Designing a minibinder against RecX

The target is the regulatory protein RecX from the Microgenomates group.

Target sequence: MSKITSVMQRLYRLISIRQRSEKEIRDYFRIKNQRAKIKGKETYNDEVIEATIKKLKELRLINDLEFAKAWIQARSKKKGIRAIKPELFQKGISKEIIEEVTSNKKQDTNEEEIAARLLEKKINSWKNLEPLKFKKKAYEFLMRRGFEYDIVKDVIEKFVKRDYN

Starting binder sequence: ELDDVDREMTGGKGGYEDEDDPDLDIEDVVDSAGYMLPSLLTVIRRVGEESPDTMTAEEYAEFVRKLIAQSRADFDRLAEILARLWEKKKQ

A model of the two together, with the target as the first chain:
């Protein structure tokens, strides 16, 4: 069994848990090589690494654009774009791809609905607060999760009008 | 064939990025886990599509069985997180 075929079987397992960015696959090899050097074992050379990356792309098992789209879809249930962008940078997604996947107008509308839903879950915990204190807590909560300021402002104003008359 | 690095890279907190979020609830964890099964099925499908001349039917079936058996740890970790949140909810 070739080195590429053998490592591909290990990478199938890694990818089956969730989609991986190209950087995550390269980090896998970096860590494997570090451990192999410590144990005096053979490392994966650059030719094997690049051939493996190429093969994974040919199989469509890694794709940074598809990764970024899926990451946003999954993370947007709890977070706004301002929190998700740094996550994508940490996964090695290019600035060009990040801008492409975060400039969608439909995502702005969905973000307001998600922020409202998250705030609704907090209503019981904050039901005894004065309107000014409620606004401050709600603002801090939603801004911490990375929602855009205009969205946060609109959501909070709607809740104050609804619940405080 | 899997070694300690493979298990560490797959078995840790890599399945759910926000495990330490103090606002995490049961619905959030279940919703986030929704990509685990599609990812497994995608690997199974795409390997099958690209390997018809390099695997027998039995070899492919054994690959599928091994991959599913290895994924058990992922779902066990999910169950542990949910159980912790369930106990937190009772307080």
């Amino acid at each position: 069994m070739s080195k590429i075929t053998s490592v591909m079987q290990r990478l199938y397992r890694l990818i089956s848990i969730r989609q991986r960015s190209e950087k995550e696959i390269r980090d896998y090899f970096r860590i494997k090589n570090q451990r192999a050097k410590i144990k005096g074992k053979e490392t994966y050379n650059d030719e094997v690494i690049e051939a493996t990356i190429k093969k994974l792309k040919e199989l469509r098992l890694i794709n940074d654009l598809e990764f970024a789209k899926a990451w946003i879809q999954a993370r947007s249930k709890k977070k706004g774009i301002r929190a998700i962008k740094p996550e994508l940078f940490q996964k090695g997604i290019s600035k060009e791809i990040i801008e492409e996947v975060t400039s969608n107008k439909k995502q702005d509308t969905n973000e307001e609905e998600i922020a409202a839903r998250l705030l609704e879950k907090k209503i019981n915990s904050w039901k005894n607060l004065e309107p000014l204190k409620f606004k401050k807590k709600a603002y801090e909560f939603l801004m911490r999760r990375g929602f855009e300021y205009d969205i946060v402002k609109d959501v909070i104003e709607k809740f104050v009008k609804r619940d405080y008359n | 064939e899997l070694d300690d690095v493979d298990r560490e890279m797959t078995g840790g907190k890599g399945g759910y990025e926000d495990e330490d979020d103090p606002d995490l609830d049961i619905e959030d964890v279940v919703d986030s886990a929704g990509y685990m099964l599609p990812s497994l099925l995608t690997v199974i499908r795409r390997v099958g599509e690209e390997s018809p001349d390099t695997m027998t039917a039995e070899e492919y079936a054994e690959f599928v069985r091994k991959l599913i058996a290895q994924s058990r740890a992922d779902f066990d970790r999910l169950a542990e997180i949910l159980a912790r949140l369930w106990e937190k909810k009772k307080q």

Every structure and binding outcome here is a computed prediction, with no affinity measurement behind it.

What happens with D6E in the binder's first helix and E50L in its second? The pair is predicted to strengthen binding and becomes the working design. The longer E6 keeps the salt bridges to target R10 and K32 and the hydrogen bond to Y28. L50 still rests on target L59, and a leucine plausibly suits that greasy neighbor better than a charge does. Binder Y16 also settles against target R18, W71 and A74, while binder E17 loses contacts. Neither mutation can take the credit alone.

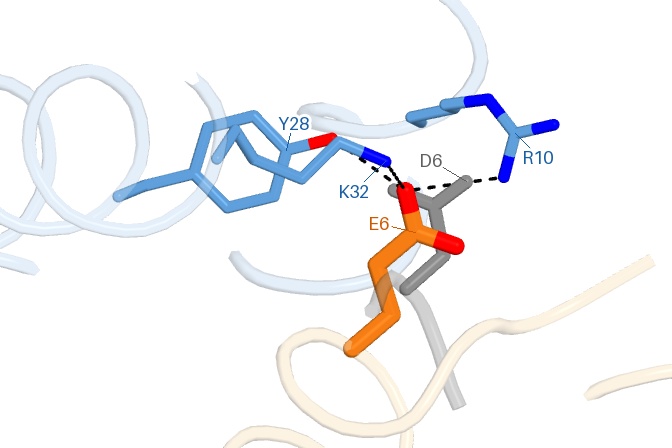
D6E beside target R10, Y28 and K32, with the old side chain gray, the new one orange and target residues blue. Here and below, any dashes link polar atoms that lie close in one sampled model; some don't hold up in repeat predictions, and the text doesn't count them.

Does Y35W, in the second helix, make a difference? The variant ranks about level and is set aside. The tyrosine touches target A74, and the larger tryptophan reaches R18 and W71 as well, but the extra contact brings no predicted gain.

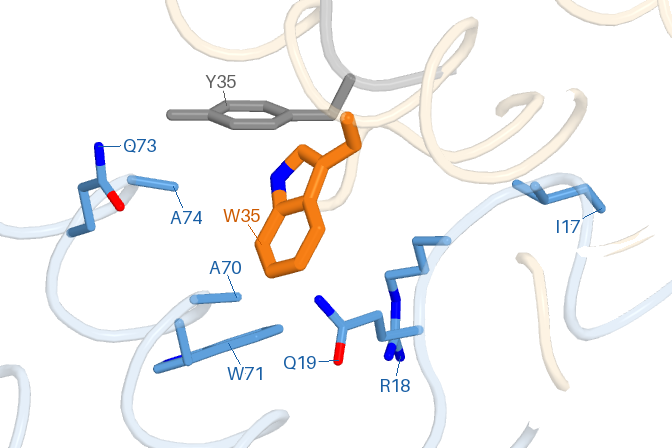
Y35W among target residues including R18, W71 and A74.

What about D4E in the first helix? Predicted binding is essentially unchanged, so D4 stays. Both acids form a salt bridge with target R35, and glutamate's added packing against it seems to count for little.

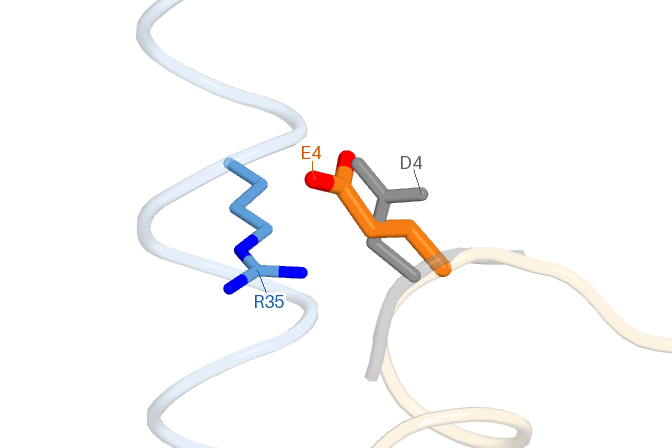
D4E next to target R35.

How do L2F and V5N fare near the binder's N-terminus? They leave the ranking about where it is and are not kept. F2 lies against target R13, which leucine only grazes. The polar N5 keeps target I31 but gives up valine's contacts with Y28, K32 and R35. A gain and a loss may be cancelling out.

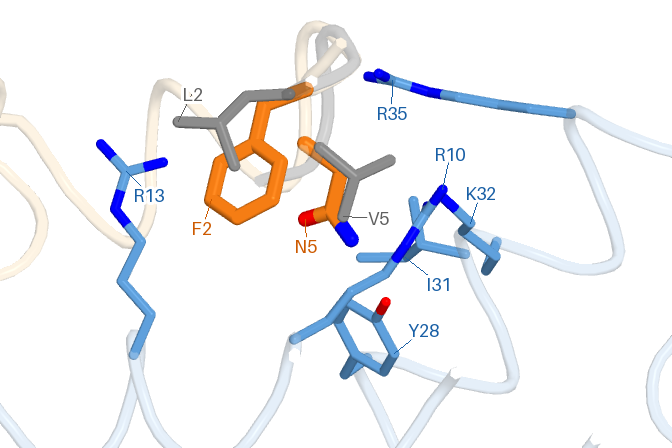
L2F and V5N with target R10, R13, Y28, I31, K32 and R35.

And E1D at the N-terminus, together with Y35R? This variant is predicted to weaken binding and is dropped. D1 loses the backbone hydrogen bond to target R10. The new arginine still touches target A74, but binder Y16 comes away from target R18 and W71. A positive charge may be unwelcome on this basic surface, though E1D could also be responsible.

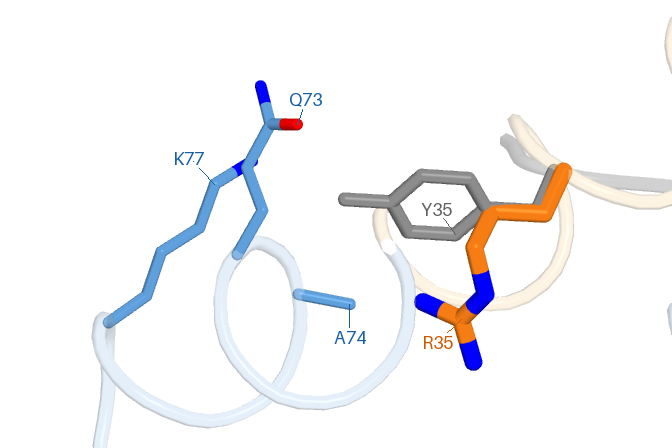
Y35R near target Q73, A74 and K77.

What does V43P do in the second helix? It ranks far lower, with no reliable bound structure, and is discarded. V43 normally nestles against target Y12, I15 and S16. Proline lacks the backbone NH needed for helical hydrogen bonding, so it probably distorts the helix at a close-fitting spot.

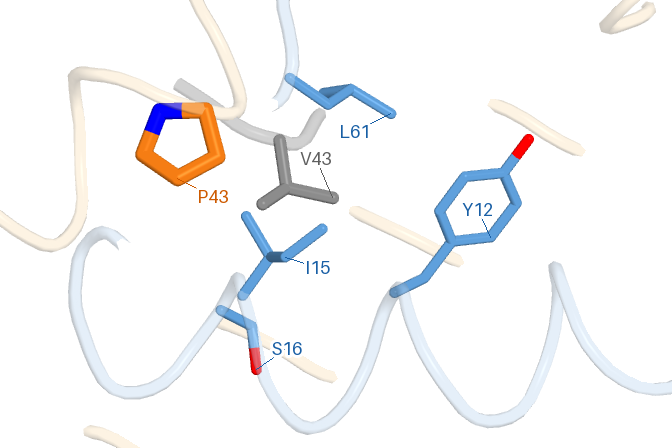
V43P with target Y12, I15, S16 and L61.

How does the same helix respond to V43I plus R46I? The pair is predicted to impair binding severely and is also discarded. Again the model cannot place the binder with confidence. Isoleucine may crowd the space that valine fills, while R46I removes an arginine that lies along target R60 and L61 and hydrogen-bonds to the R60 backbone. Either change could be the cause.

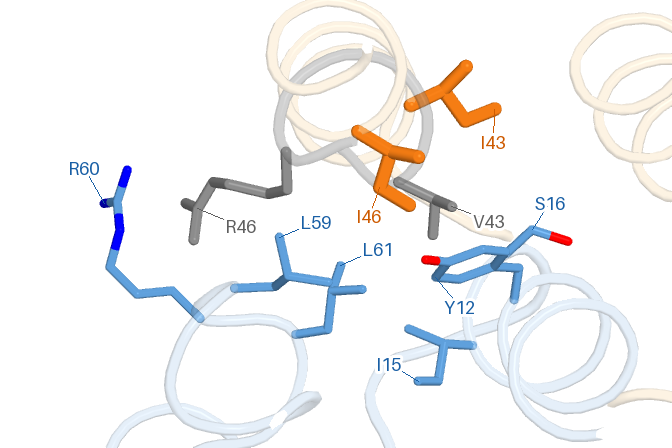
V43I and R46I, overlaid on the earlier design's pose, near target Y12, I15, S16, L59, R60 and L61.

What if the binder takes E1R and E6V? The ranking hardly moves, and the working design stands. Neither new residue holds a steady contact, so the links these positions make to target R10, Y28 and K32 vanish. Elsewhere, binder D18 and D31 form salt bridges with target R75 and K77, which may compensate.

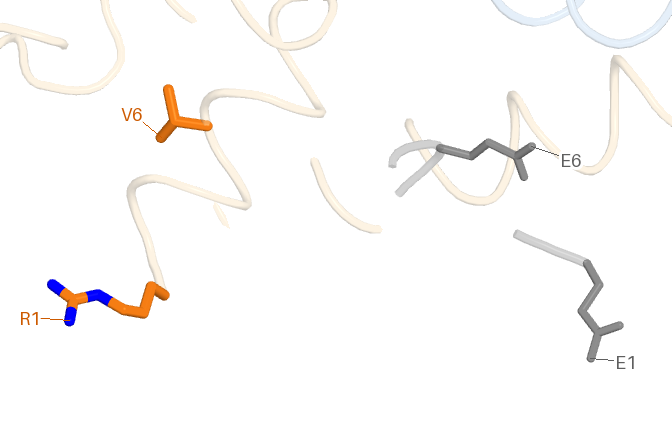
E1R and E6V, with the old binder overlaid on the new pose and no target residue near enough to draw.

Does I81R, in the third helix, matter? It is predicted to improve binding and joins D6E and E50L in the working design. Neither isoleucine nor arginine steadily touches the target here. The only new proximity puts binder R77 near the like-charged target R13, so the contacts do not explain the gain.

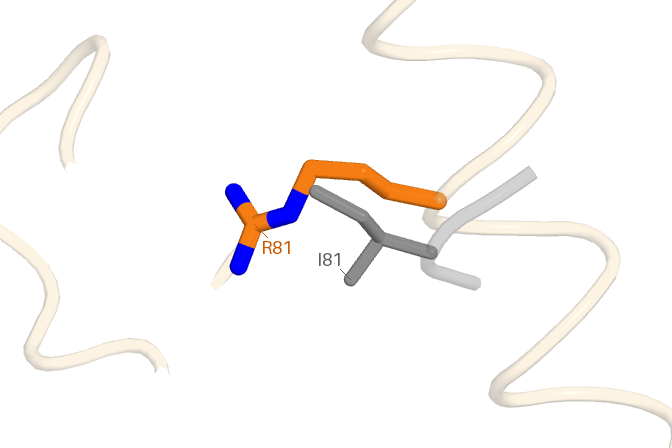
I81R, with no target residue near enough to draw.

What comes of A73P in that same helix? The variant ranks lower and is left behind. Alanine only brushes target R13, and proline makes no steady contact. Farther away, binder E6 loses its packing on target Y28 and its salt bridge to K32, and binder D21 parts from target K78. A disturbed helix may be shifting the wider interface.

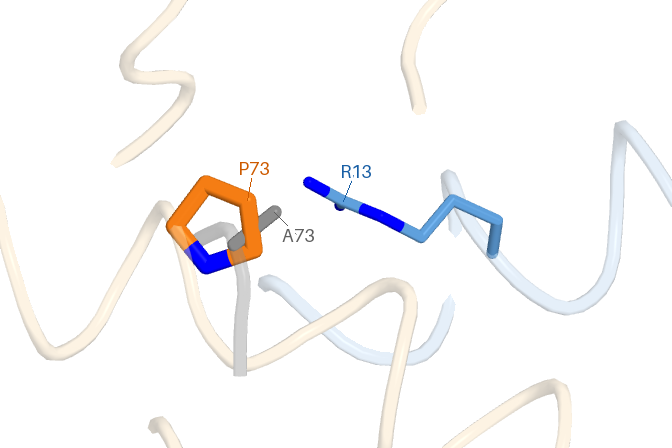
A73P near target R13.

How about M36L in the second helix? No clear change in binding is predicted, so methionine remains. Both side chains only skim target S16 and I17, consistent with a peripheral position that accepts either hydrophobic residue.

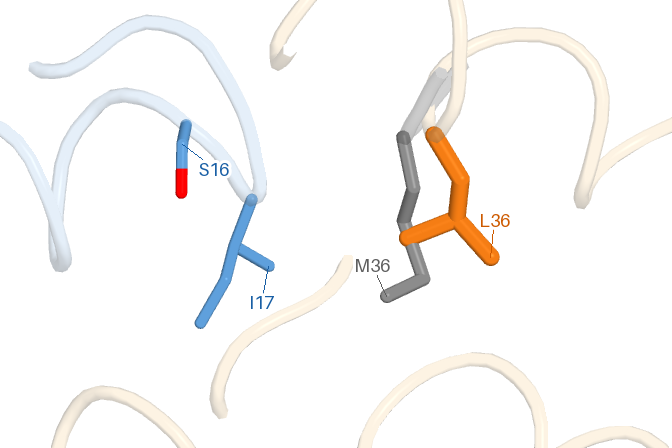
M36L beside target S16 and I17.

What is the effect of E27N with V47A, both in the second helix? Together they are predicted to weaken binding, and neither is kept. The neutral N27 loses the salt bridge to target K121. A47 still touches target Y12 with less hydrophobic bulk, and nearby binder V43 loses target L61. The lost charge, the looser packing or both could account for the drop.

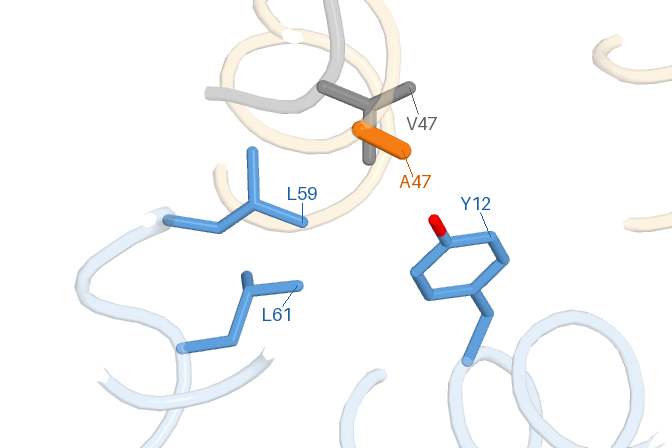
V47A with target Y12, L59 and L61.

Where does E6I land when paired with S39V in the second helix? It ranks below the working design and goes no further. I6 packs against target L14 and Y28 but cannot make glutamate's salt bridges or hydrogen bond. V39 keeps target S16 and adds R18. The lost polar contacts may matter, although the earlier E6V variant shed them without a net penalty.

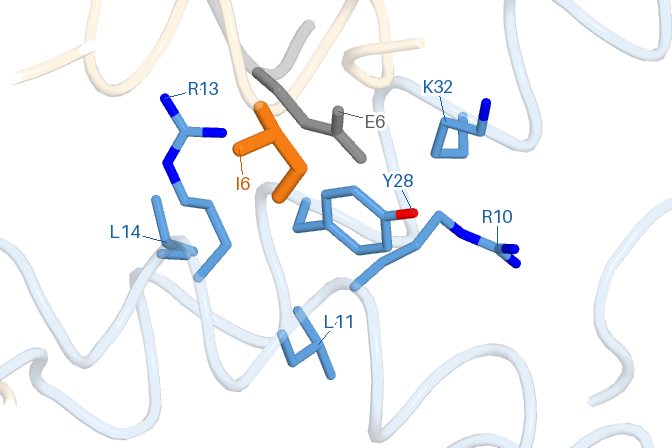
E6I among target R10, L11, R13, L14, Y28 and K32.

What follows from E17K in the long loop and K66E in the third helix? Predicted binding weakens sharply, and the pair is rejected. E66 gains a salt bridge with target R13, where lysine only brushed Q9. K17 loses glutamate's faint contact with target R75, and binder G15, E27 and D28 lose contacts with target R18, K121 and K78, respectively. Lysine may push the acidic loop off a basic surface, but its effect cannot be separated from that of K66E.

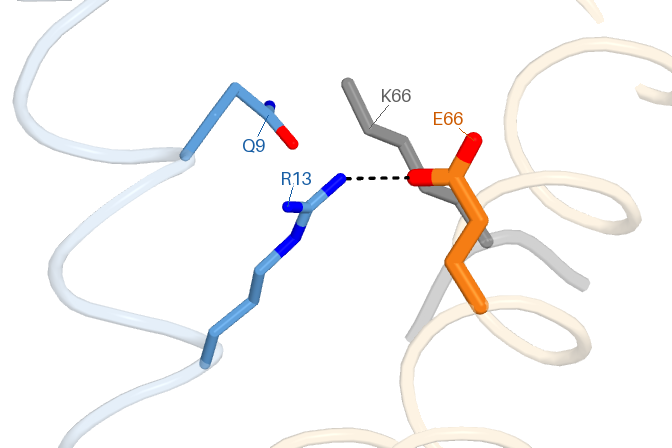
K66E near target Q9 and R13.

And E17V, combined with R72Q in the third helix? This pair ranks about the same as the working design, which stays in place. V17 grazes target R75 as glutamate does, and neither residue at binder position 72 makes steady contact. An acid at position 17 therefore looks dispensable. The binder G15 hydrogen bond disappears here too, so that loss alone is unlikely to explain the previous drop.

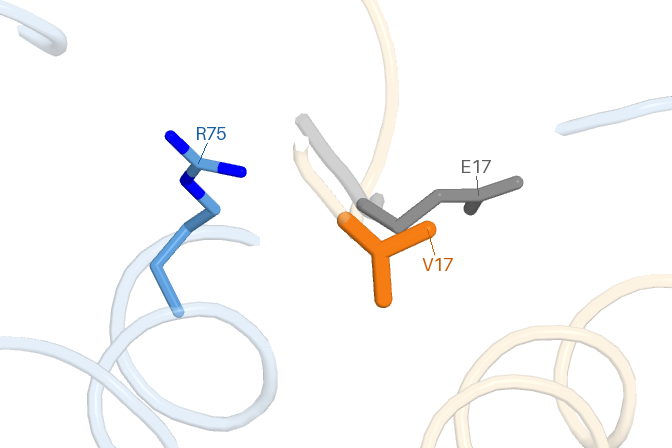
E17V next to target R75.

How do E6I and Y35R behave together? They are predicted to impair binding and are not carried forward. I6 lies against target R10, R13, L14 and Y28 without glutamate's polar bonds, while the arginine keeps the contact with target A74. Both mutations have now ranked lower with different partners, which casts suspicion on each without isolating either.

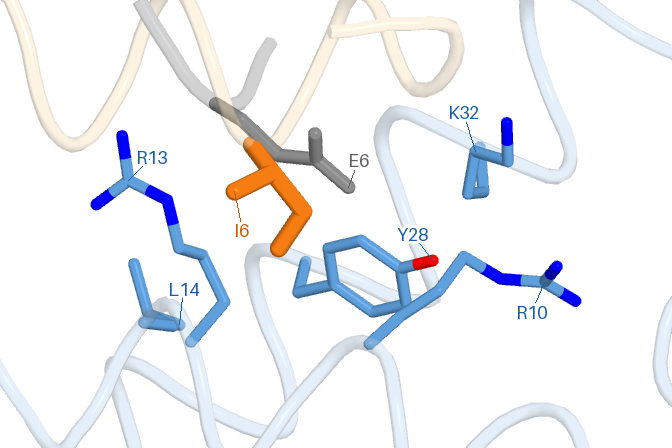
E6I with target R10, R13, L14, Y28 and K32.

What does Q70W bring to the third helix? It ranks lower, so glutamine is retained. Tryptophan preserves both the packing and the backbone hydrogen bond with target R13, yet binder E6 loses target L14 and binder D21 loses target K78. The bulky ring may nudge the binder out of position, though the local contacts offer no explanation.

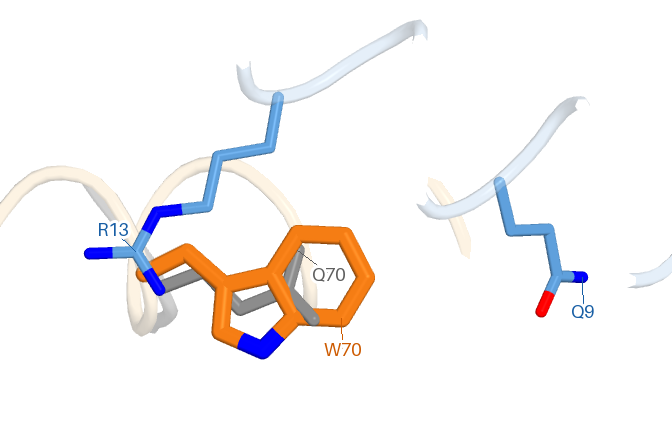
Q70W beside target Q9 and R13.

The best design overall carries D6E, E50L and I81R. It ranks far above the starting binder, and its interface is predicted with confidence.

Final binder sequence: ELDDVEREMTGGKGGYEDEDDPDLDIEDVVDSAGYMLPSLLTVIRRVGELSPDTMTAEEYAEFVRKLIAQSRADFDRLAERLARLWEKKKQ

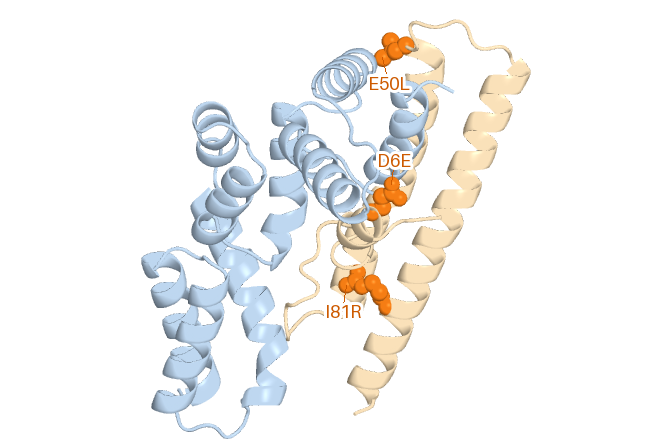
The final complex, with the target pale blue, the binder pale orange and side chains that differ from the start as orange spheres.

For this target, the predictions favor hydrophobic packing around target Y12, I15, L59 and L61, supplied by binder V43, V47, L50, F63 and L67. Valine at 43 and arginine at 46 are best preserved, since both variants that disturb this spot rank far lower. Binder S39 and L40 meet target S16, Q70 and D74 hold target R13, and the aromatic Y16 and Y35 lie against target A74.

Around that core, the modelled interface pairs acids with the target's many basic residues. Binder D3, E6 and E8 engage target R10, K32 and R35, while binder D21, D23, D25, E27 and D28 cover target K78, K121, K122 and R145. Arginine at binder position 81 is also favored, for reasons the contacts leave open.

The predictions argue against proline at binder positions 43 and 73 and tryptophan at 70. Less firmly, because these mutations only appear in pairs, they disfavor isoleucine at 6, arginine at 35, and the combinations E17K with K66E and E27N with V47A. An added contact does not by itself improve predicted binding, so each mutation needs judging against the whole interface.